# Fitting a nanobody to a Cytophagales fructose-6-phosphate aldolase

How does a binder cover exposed hydrophobic side chains without stranding the charges and backbone groups beside them? This site on fructose-6-phosphate aldolase from Cytophagales posed that problem. Its strands and loops mixed aromatic and aliphatic residues with lysine, arginine and glutamate, whose charges are costly to remove from water without a partner.

Target sequence: MYIIKVKGKAKIPNYIQIRDENFVLVAYFRADRPMKNMEKFGLEGKEEALEALILGLPFGKLQKLEL

Starting nanobody (VHH): QVQLQESGGGLVQPGSSLRLSCAASGFTFSNYLMHWVRQAPGKGPEWVSIIDQDSDFINYATSVKGRFSISRDNPSKTLYLQMNSLRPEDSAVYYCARDDINSAFPSPMGRGYDYRGQGTQVTVSS

Structure prediction before any mutation:
């Protein structure tokens, strides 16, 4: 899976996109809120690690999601 | 208005090379990740390749890795796909696609990218 942080404009908050191996969007959530359905993506028990990763992500740069 | 114009396709023999071009207009090309997608008759779209804004992140579908090379020239607003060692299974209409990454609110039905041009036909036949 791949992850990218999207910078919000005006009143729109920053968002996180999760993409599959074909770069199809599979999850989309606010960068300042917990991800939902984490077990569906094999991320159960990694909530704190994901939150720390998101804080350090550059905007607009796609990266492989490795936790 | 966003416009994408693909060119460079043709009818070639197996083992040949082709270079596809995608001319972009109506948006700030250098701000967007770009994709190549292909569609063979009777099949759904198949993702082929991605390149980020400064060509730091590049990836390929397993079926084309090692044979195809994506590149971009931001000053000329042009995306390229160099296709080497072409096979009959590479026959398809090839589309370039703008990634909608700069949207904080992606379309519910979107794939994260879309294609808008007429495409360019590649036919690999003996």
């Amino acid at each position: 899976m791949y992850i990218i942080k999207v910078k919000g404009k005006a009143k729109i908050p920053n968002y996180i996109q999760i993409r599959d191996e074909n770069f199809v969007l599979v999850a989309y959530f606010r960068a300042d809120r917990p991800m939902k359905n984490m077990e569906k993506f094999g991320l159960e028990g990694k909530e704190e690690a994901l939150e720390a990763l998101i804080l350090g992500l550059p905007f607009g740069k796609l990266q492989k999601l490795e936790l | 208005q966003v416009q994408l114009q693909e060119s460079g396709g043709g009818l070639v023999q197996p083992g040949s090379s082709l270079r596809l071009s995608c001319a972009a207009s109506g948006f700030t090309f250098s701000n967007y990740l770009m994709h190549w997608v292909r569609q063979a008759p009777g099949k759904g779209p198949e993702w082929v390749s991605i390149i980020d804004q400064d060509s730091d992140f590049i990836n390929y579908a397993t079926s084309v890795k090692g044979r195809f090379s994506i590149s971009r020239d931001n000053p000329s607003k042009t995306l390229y796909l160099q296709m080497n060692s072409l096979r009959p299974e590479d026959s398809a209409v090839y589309y370039c696609a703008r990634d909608d990454i700069n949207s904080a609110f992606p379309s519910p039905m979107g794939r994260g990218y879309d294609y808008r041009g007429q495409g360019t036909q590649v036919t690999v036949s003996s």

Every structure and binding outcome here was computed, and none was measured. Numbering runs sequentially along each chain rather than following an antibody scheme. Residues belong to the nanobody unless assigned to the target. Each candidate was made from, and compared with, the working design, meaning the best sequence up to that point.

## Candidate 1: F57→M and R111→L

F57 in CDR2 rested against target Y2, F23 and L62. R111 in CDR3 lay on target V24 and shared a backbone hydrogen bond with target L25.

Predicted binding was reduced, and the starting design was kept. The complex could not be modelled reliably, so neither the new contacts nor each substitution's share of the loss could be established.

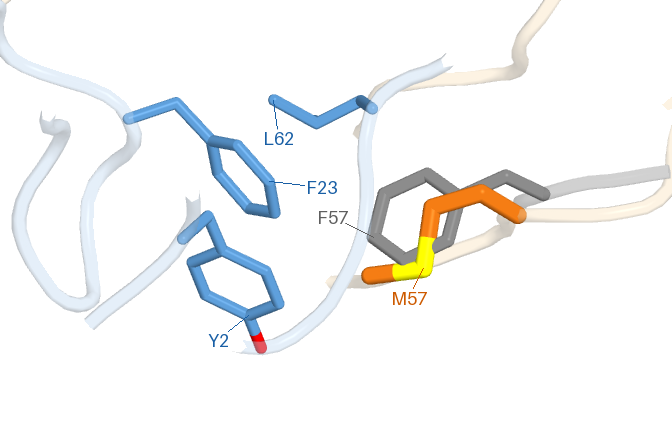
F57→M beside target Y2, F23 and L62, with the old side chain gray, the new one orange and target residues blue. Throughout, dashed lines are the polar contacts of just the one model drawn; some don't hold up in repeat predictions, and the text doesn't count them.

## Candidate 2: I50→G and G110→Q

I50 in CDR2 pressed against target F23, while G110 in CDR3 had no consistent partner.

The pair improved predicted binding and became the working design. G50 only grazed target F23, and Q110 grazed target L25, but the nanobody shifted. D52 reached target L62, F57 reached target K64, and N59 hydrogen-bonded to the backbone of target E21. Meanwhile, W47 left target F23 and Y113 lost its bond to target N22. Removing bulk may have allowed a better seating, although neither substitution was tested alone.

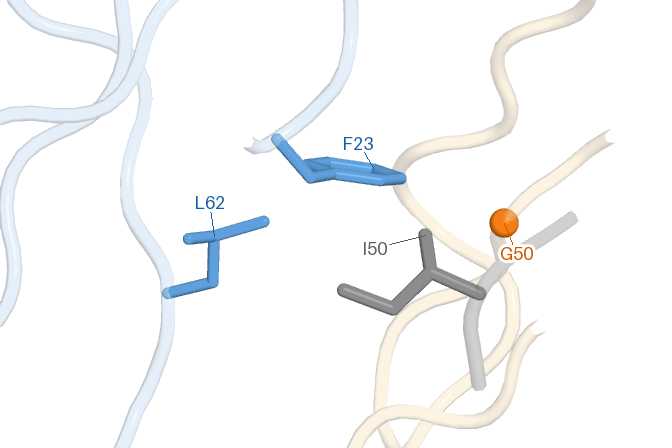
I50→G with target F23 and L62.

## Candidate 3: N59→V

N59 in CDR2 hydrogen-bonded to target Y2 and the backbone of target E21, and also lay against target E21 and F23.

Predicted binding was greatly reduced. No dependable pose emerged, but valine's branched hydrocarbon side chain cannot form an amide's hydrogen bonds, which plausibly accounted for the loss.

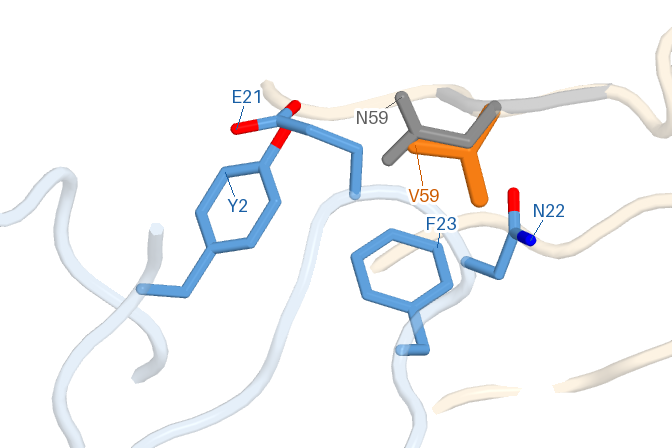
N59→V laid onto the earlier design's pose, with target Y2, E21, N22 and F23.

## Candidate 4: F57→L and N59→W

F57 now spanned target Y2, F23, L62, Q63 and K64, while N59 linked target Y2 and E21.

Together the substitutions sharply reduced predicted binding. L57 kept only a faint contact with target L62. W59 still hydrogen-bonded to target Y2 and covered target F23 and L62, but the bond to target E21 vanished and W47 left target N22. The indole's added surface apparently could not offset these losses.

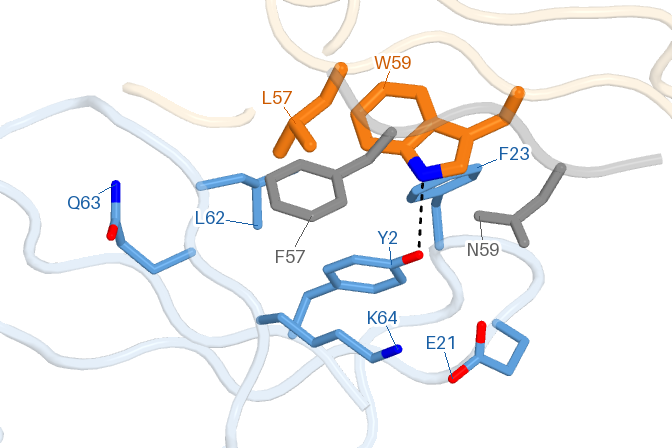
N59→W and F57→L among target Y2, E21, F23, L62, Q63 and K64.

## Candidate 5: L33→W

L33 in CDR1 made only glancing contact with target R19 and F23.

With tryptophan there, predicted binding was greatly reduced, and the nanobody could not be placed with confidence. The indole may have been too large, since a light contact need not mean there is room to fill.

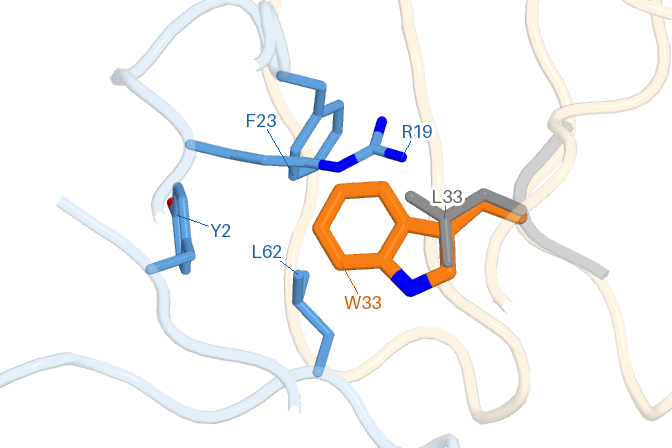
L33→W laid onto the earlier design's pose, near target Y2, R19, F23 and L62.

## Candidate 6: F57→R

This substitution replaced only the CDR2 ring lying across target Y2, F23 and L62 through K64.

Predicted binding was reduced. Of those partners, R57 retained just target L62, and nearby N59 lost its hydrogen bond to target Y2. Together with the methionine and leucine candidates, this suggested that the patch preferred a broad, flat side chain.

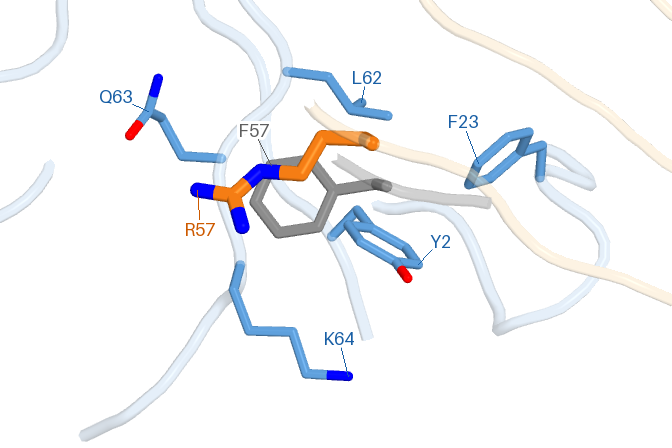
F57→R against target Y2, F23, L62, Q63 and K64.

## Candidate 7: Q110→F

Q110 in CDR3 only brushed target L25.

Phenylalanine left predicted binding essentially unchanged, so glutamine stayed. F110 found no lasting partner, and D52 slipped off target L62 at no evident cost. The side chain at 110 seemed to contribute little.

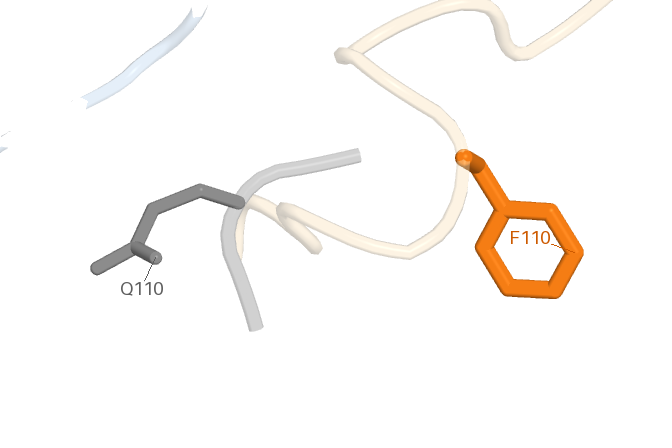
Q110→F with the old binder laid onto the new pose and no target residue close enough to draw.

## Candidate 8: Q53→F

Q53 in CDR2 hydrogen-bonded to the backbone of target G60.

The substitution reduced predicted binding. F53 settled against target I4, but the hydrogen bond disappeared, as did the salt bridge from D54 to target K61. A hydrophobic contact was probably a poor exchange for these polar links to the target loop.

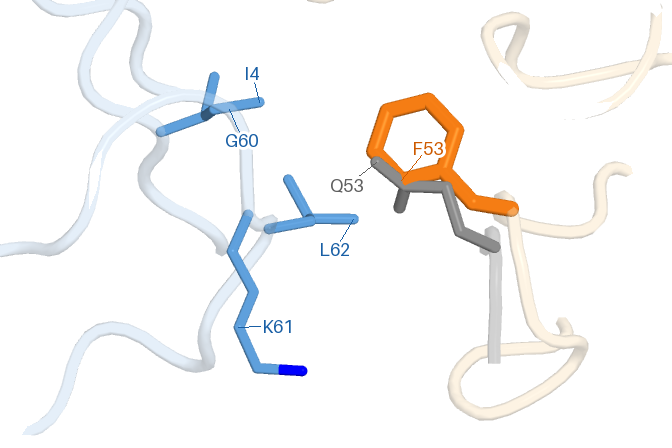
Q53→F with target I4, G60, K61 and L62.

## Candidate 9: I101→K and S103→E

In CDR3, I101 sat on target I4, and S103 lightly touched target V6, Q17 and Y28.

Predicted binding was reduced for this pair. K101 left target I4 and merely skimmed target V6, Q17 and R19, while E103 formed a backbone hydrogen bond to target Q17. Losing hydrophobic contact and bringing lysine near an arginine could both have hurt, though the glutamate's effect was not separable.

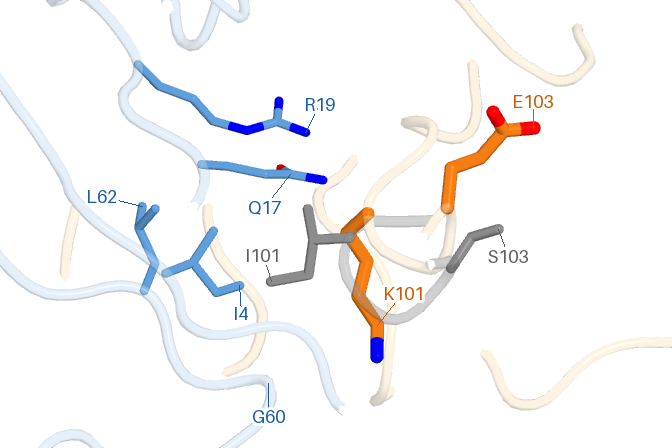
I101→K and S103→E with target I4, Q17, R19, G60 and L62.

## Candidate 10: G50→M and Q53→K

G50 scarcely reached target F23, and Q53 held the backbone of target G60.

A large reduction in predicted binding followed. M50 and W47 both met target F23, while the contacts gained in candidate 2 disappeared. K53 stayed near target G60 without the hydrogen bond. Refilling position 50 may have reversed the earlier shift, with the lysine possibly adding its own cost.

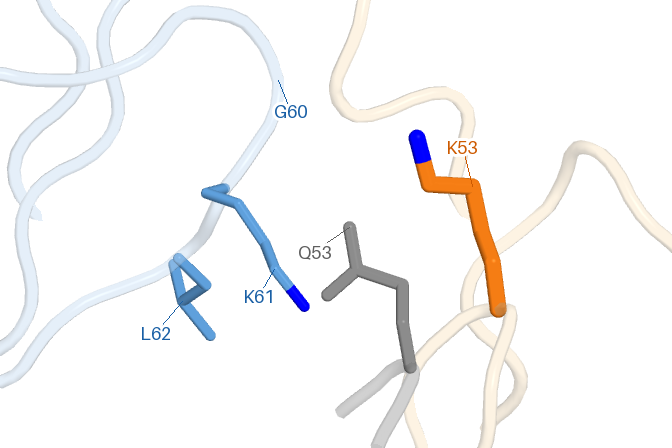
Q53→K beside target G60, K61 and L62.

## Candidate 11: F105→K

F105 in CDR3 leaned on target Y28 and also made a backbone hydrogen bond to it.

Predicted binding was about unchanged, and the working design kept phenylalanine. K105 gave up the packing but preserved the hydrogen bond, suggesting that the ring was dispensable.

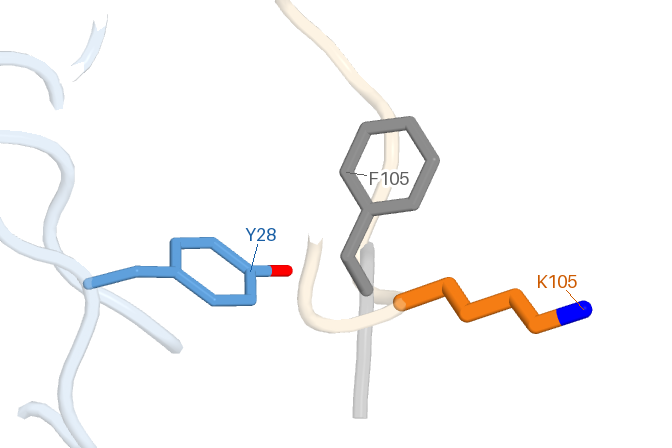
F105→K next to target Y28.

## Candidate 12: G50→V and N102→Y

Both original residues made marginal contacts, G50 with target F23 and CDR3's N102 with target V6 and G60.

Predicted binding was strongly reduced. V50 pressed on target F23 and L62, and Y102 had no stable partner. F57 lost target F23, and N59 lost its bond to target E21. As with methionine, bulk at 50 seemed to disturb its neighbors, although the tyrosine may have shared responsibility.

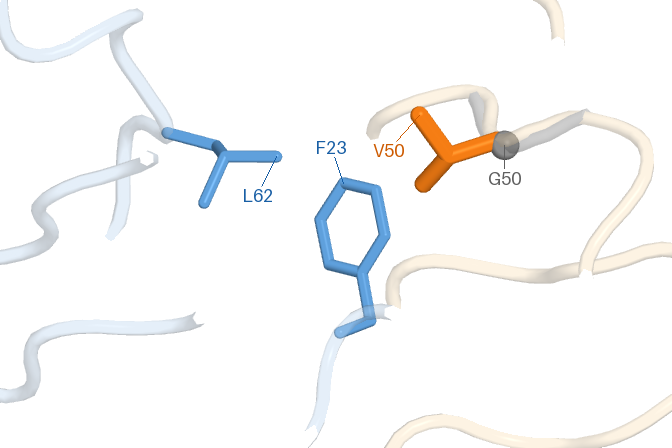
G50→V with target F23 and L62, the old binder laid onto the new pose.

## Candidate 13: Q53→Y and F105→I

Q53 supplied the hydrogen bond to target G60, and F105 engaged target Y28.

This combination greatly reduced predicted binding and gave no trustworthy pose. Because a ring at 53 had already been unfavorable, whereas position 105 had tolerated lysine, tyrosine was the likelier cause. An effect of isoleucine could not be excluded.

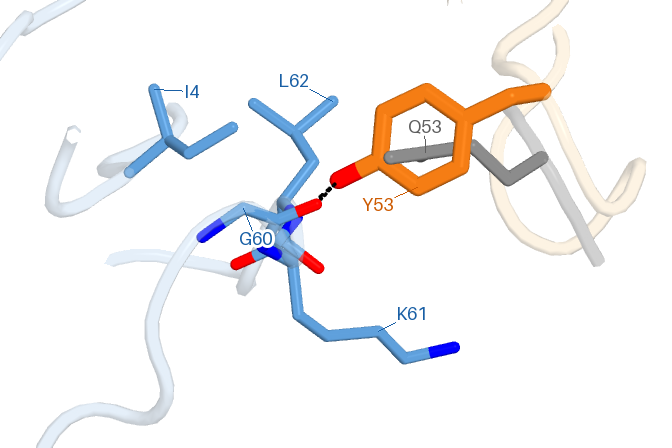
Q53→Y near target I4, G60, K61 and L62.

## Candidate 14: F105→E

F105, with its packing and backbone hydrogen bond to target Y28, was this time replaced by an acid.

Predicted binding was reduced. E105 kept the same hydrogen bond that K105 had, so the contacts did not explain the difference. The sign of the charge may have mattered.

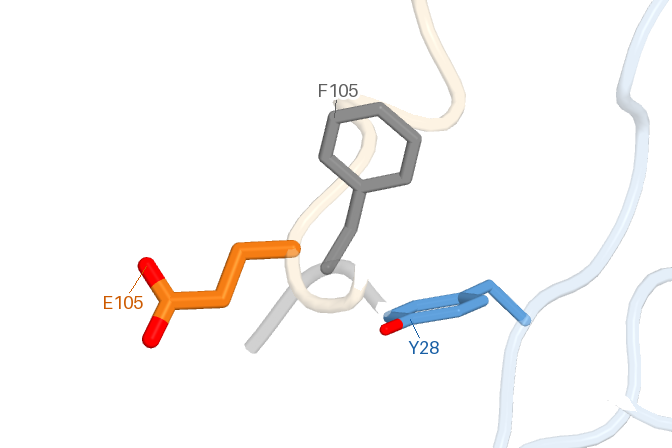
F105→E next to target Y28.

## Candidate 15: F57→P and D99→E

F57 covered the patch around target Y2 and L62, and D99 in CDR3 formed a salt bridge with target R19.

Predicted binding was greatly reduced, with no reliable structure to inspect. Proline removes the aromatic surface and constrains the backbone, while glutamate extends the charge by one carbon. Either could have spoiled the fit.

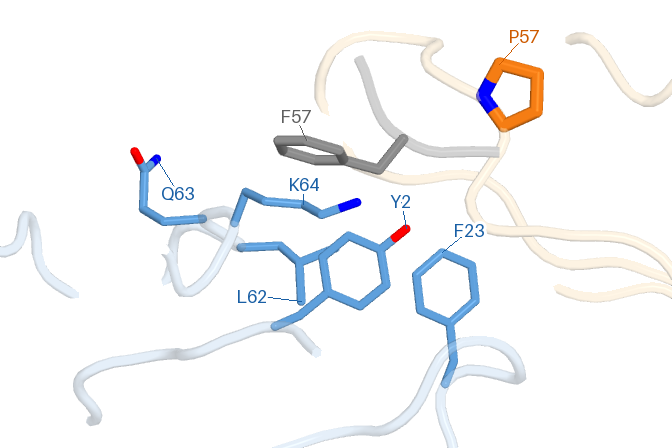
F57→P laid onto the earlier design's pose, with target Y2, F23, L62, Q63 and K64.

## Candidate 16: N102→I

N102 sat just within reach of target V6 and G60.

Isoleucine improved predicted binding and was carried forward alongside G50 and Q110. I102 itself only grazed target V6. Elsewhere, N59 switched its hydrogen bond from target Y2 to target N22 and lost its packing on target E21 and F23. These contacts offered no clear explanation, though a subtle adjustment of CDR3 was possible.

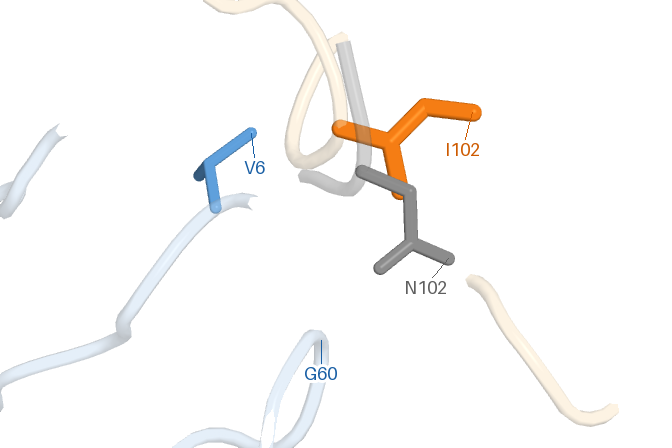
N102→I with target V6 and G60.

## Candidate 17: R111→S

In the new working design, R111 lay along target V24 and hydrogen-bonded to the backbone of target N22.

Serine greatly reduced predicted binding. S111 made no persistent contact, M109 lost its backbone pairing with target L25, and L33 left target L62. A salt bridge gained between D52 and target K61 did not compensate. Arginine's long stem and polar tip probably helped hold CDR3 against the target strand.

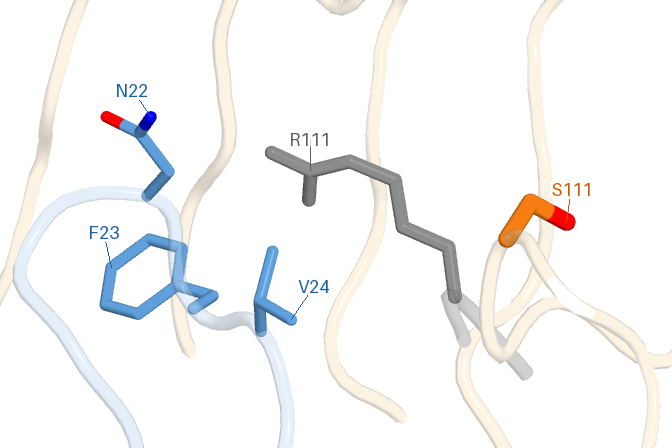
R111→S beside target N22, F23 and V24.

## Candidate 18: I102→H and A104→L

These CDR3 residues had only slight contacts, I102 with target V6 and A104 with target I12.

Predicted binding was improved, and both substitutions were kept. H102 rested on target G60. L104 nestled among target V6, G8, K9 and I12 and made a backbone hydrogen bond to target Y28. D100 also gained a salt bridge with target R19, and Q110 paired its backbone with that of target L25. Leucine plausibly filled space that alanine could not reach, but its contribution was not isolated from histidine's.

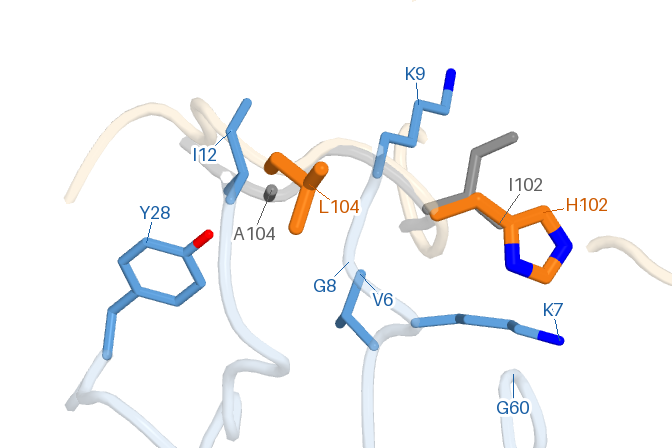
A104→L and I102→H among target V6, K7, G8, K9, I12, Y28 and G60.

## The final design: I50→G, N102→H, A104→L and G110→Q

Candidate 18 was the best overall, with a confidently modelled interface and predicted binding greatly improved over the start.

Final sequence: QVQLQESGGGLVQPGSSLRLSCAASGFTFSNYLMHWVRQAPGKGPEWVSGIDQDSDFINYATSVKGRFSISRDNPSKTLYLQMNSLRPEDSAVYYCARDDIHSLFPSPMQRGYDYRGQGTQVTVSS

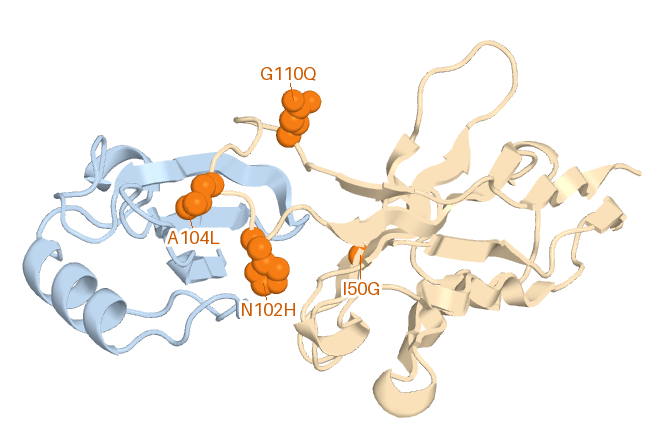
The whole final complex, with the target pale blue, the binder pale orange and side chains that differ from the start as orange spheres.

## What this target wants from a binder

In CDR2, the predictions favored an aromatic F57 over target Y2 and L62, flanked by amides able to bond to the target backbone: Q53 at target G60 and N59 at target E21. In CDR3, they favored the long R111 across target V24 and N22. Single substitutions supported each of these preferences.

Paired substitutions pointed less directly to glycine at 50, hydrophobic I101 against target I4, and L104 near target V6 and I12, accompanied by H102. The final model also placed acidic D54 at target K61, acidic D99 and D100 at target R19, and the backbones of M109 and Q110 along target L25. Position 110 tolerated phenylalanine, and 105 tolerated lysine.

The predictions disfavored tryptophan at 33, hydrophobic replacements for the CDR2 amides, loss of the ring at 57, glutamate at 105, a short side chain at 111 and, probably, bulk at 50. Added hydrophobic contact tended to accompany improved predicted binding only where the polar links to the target backbone survived.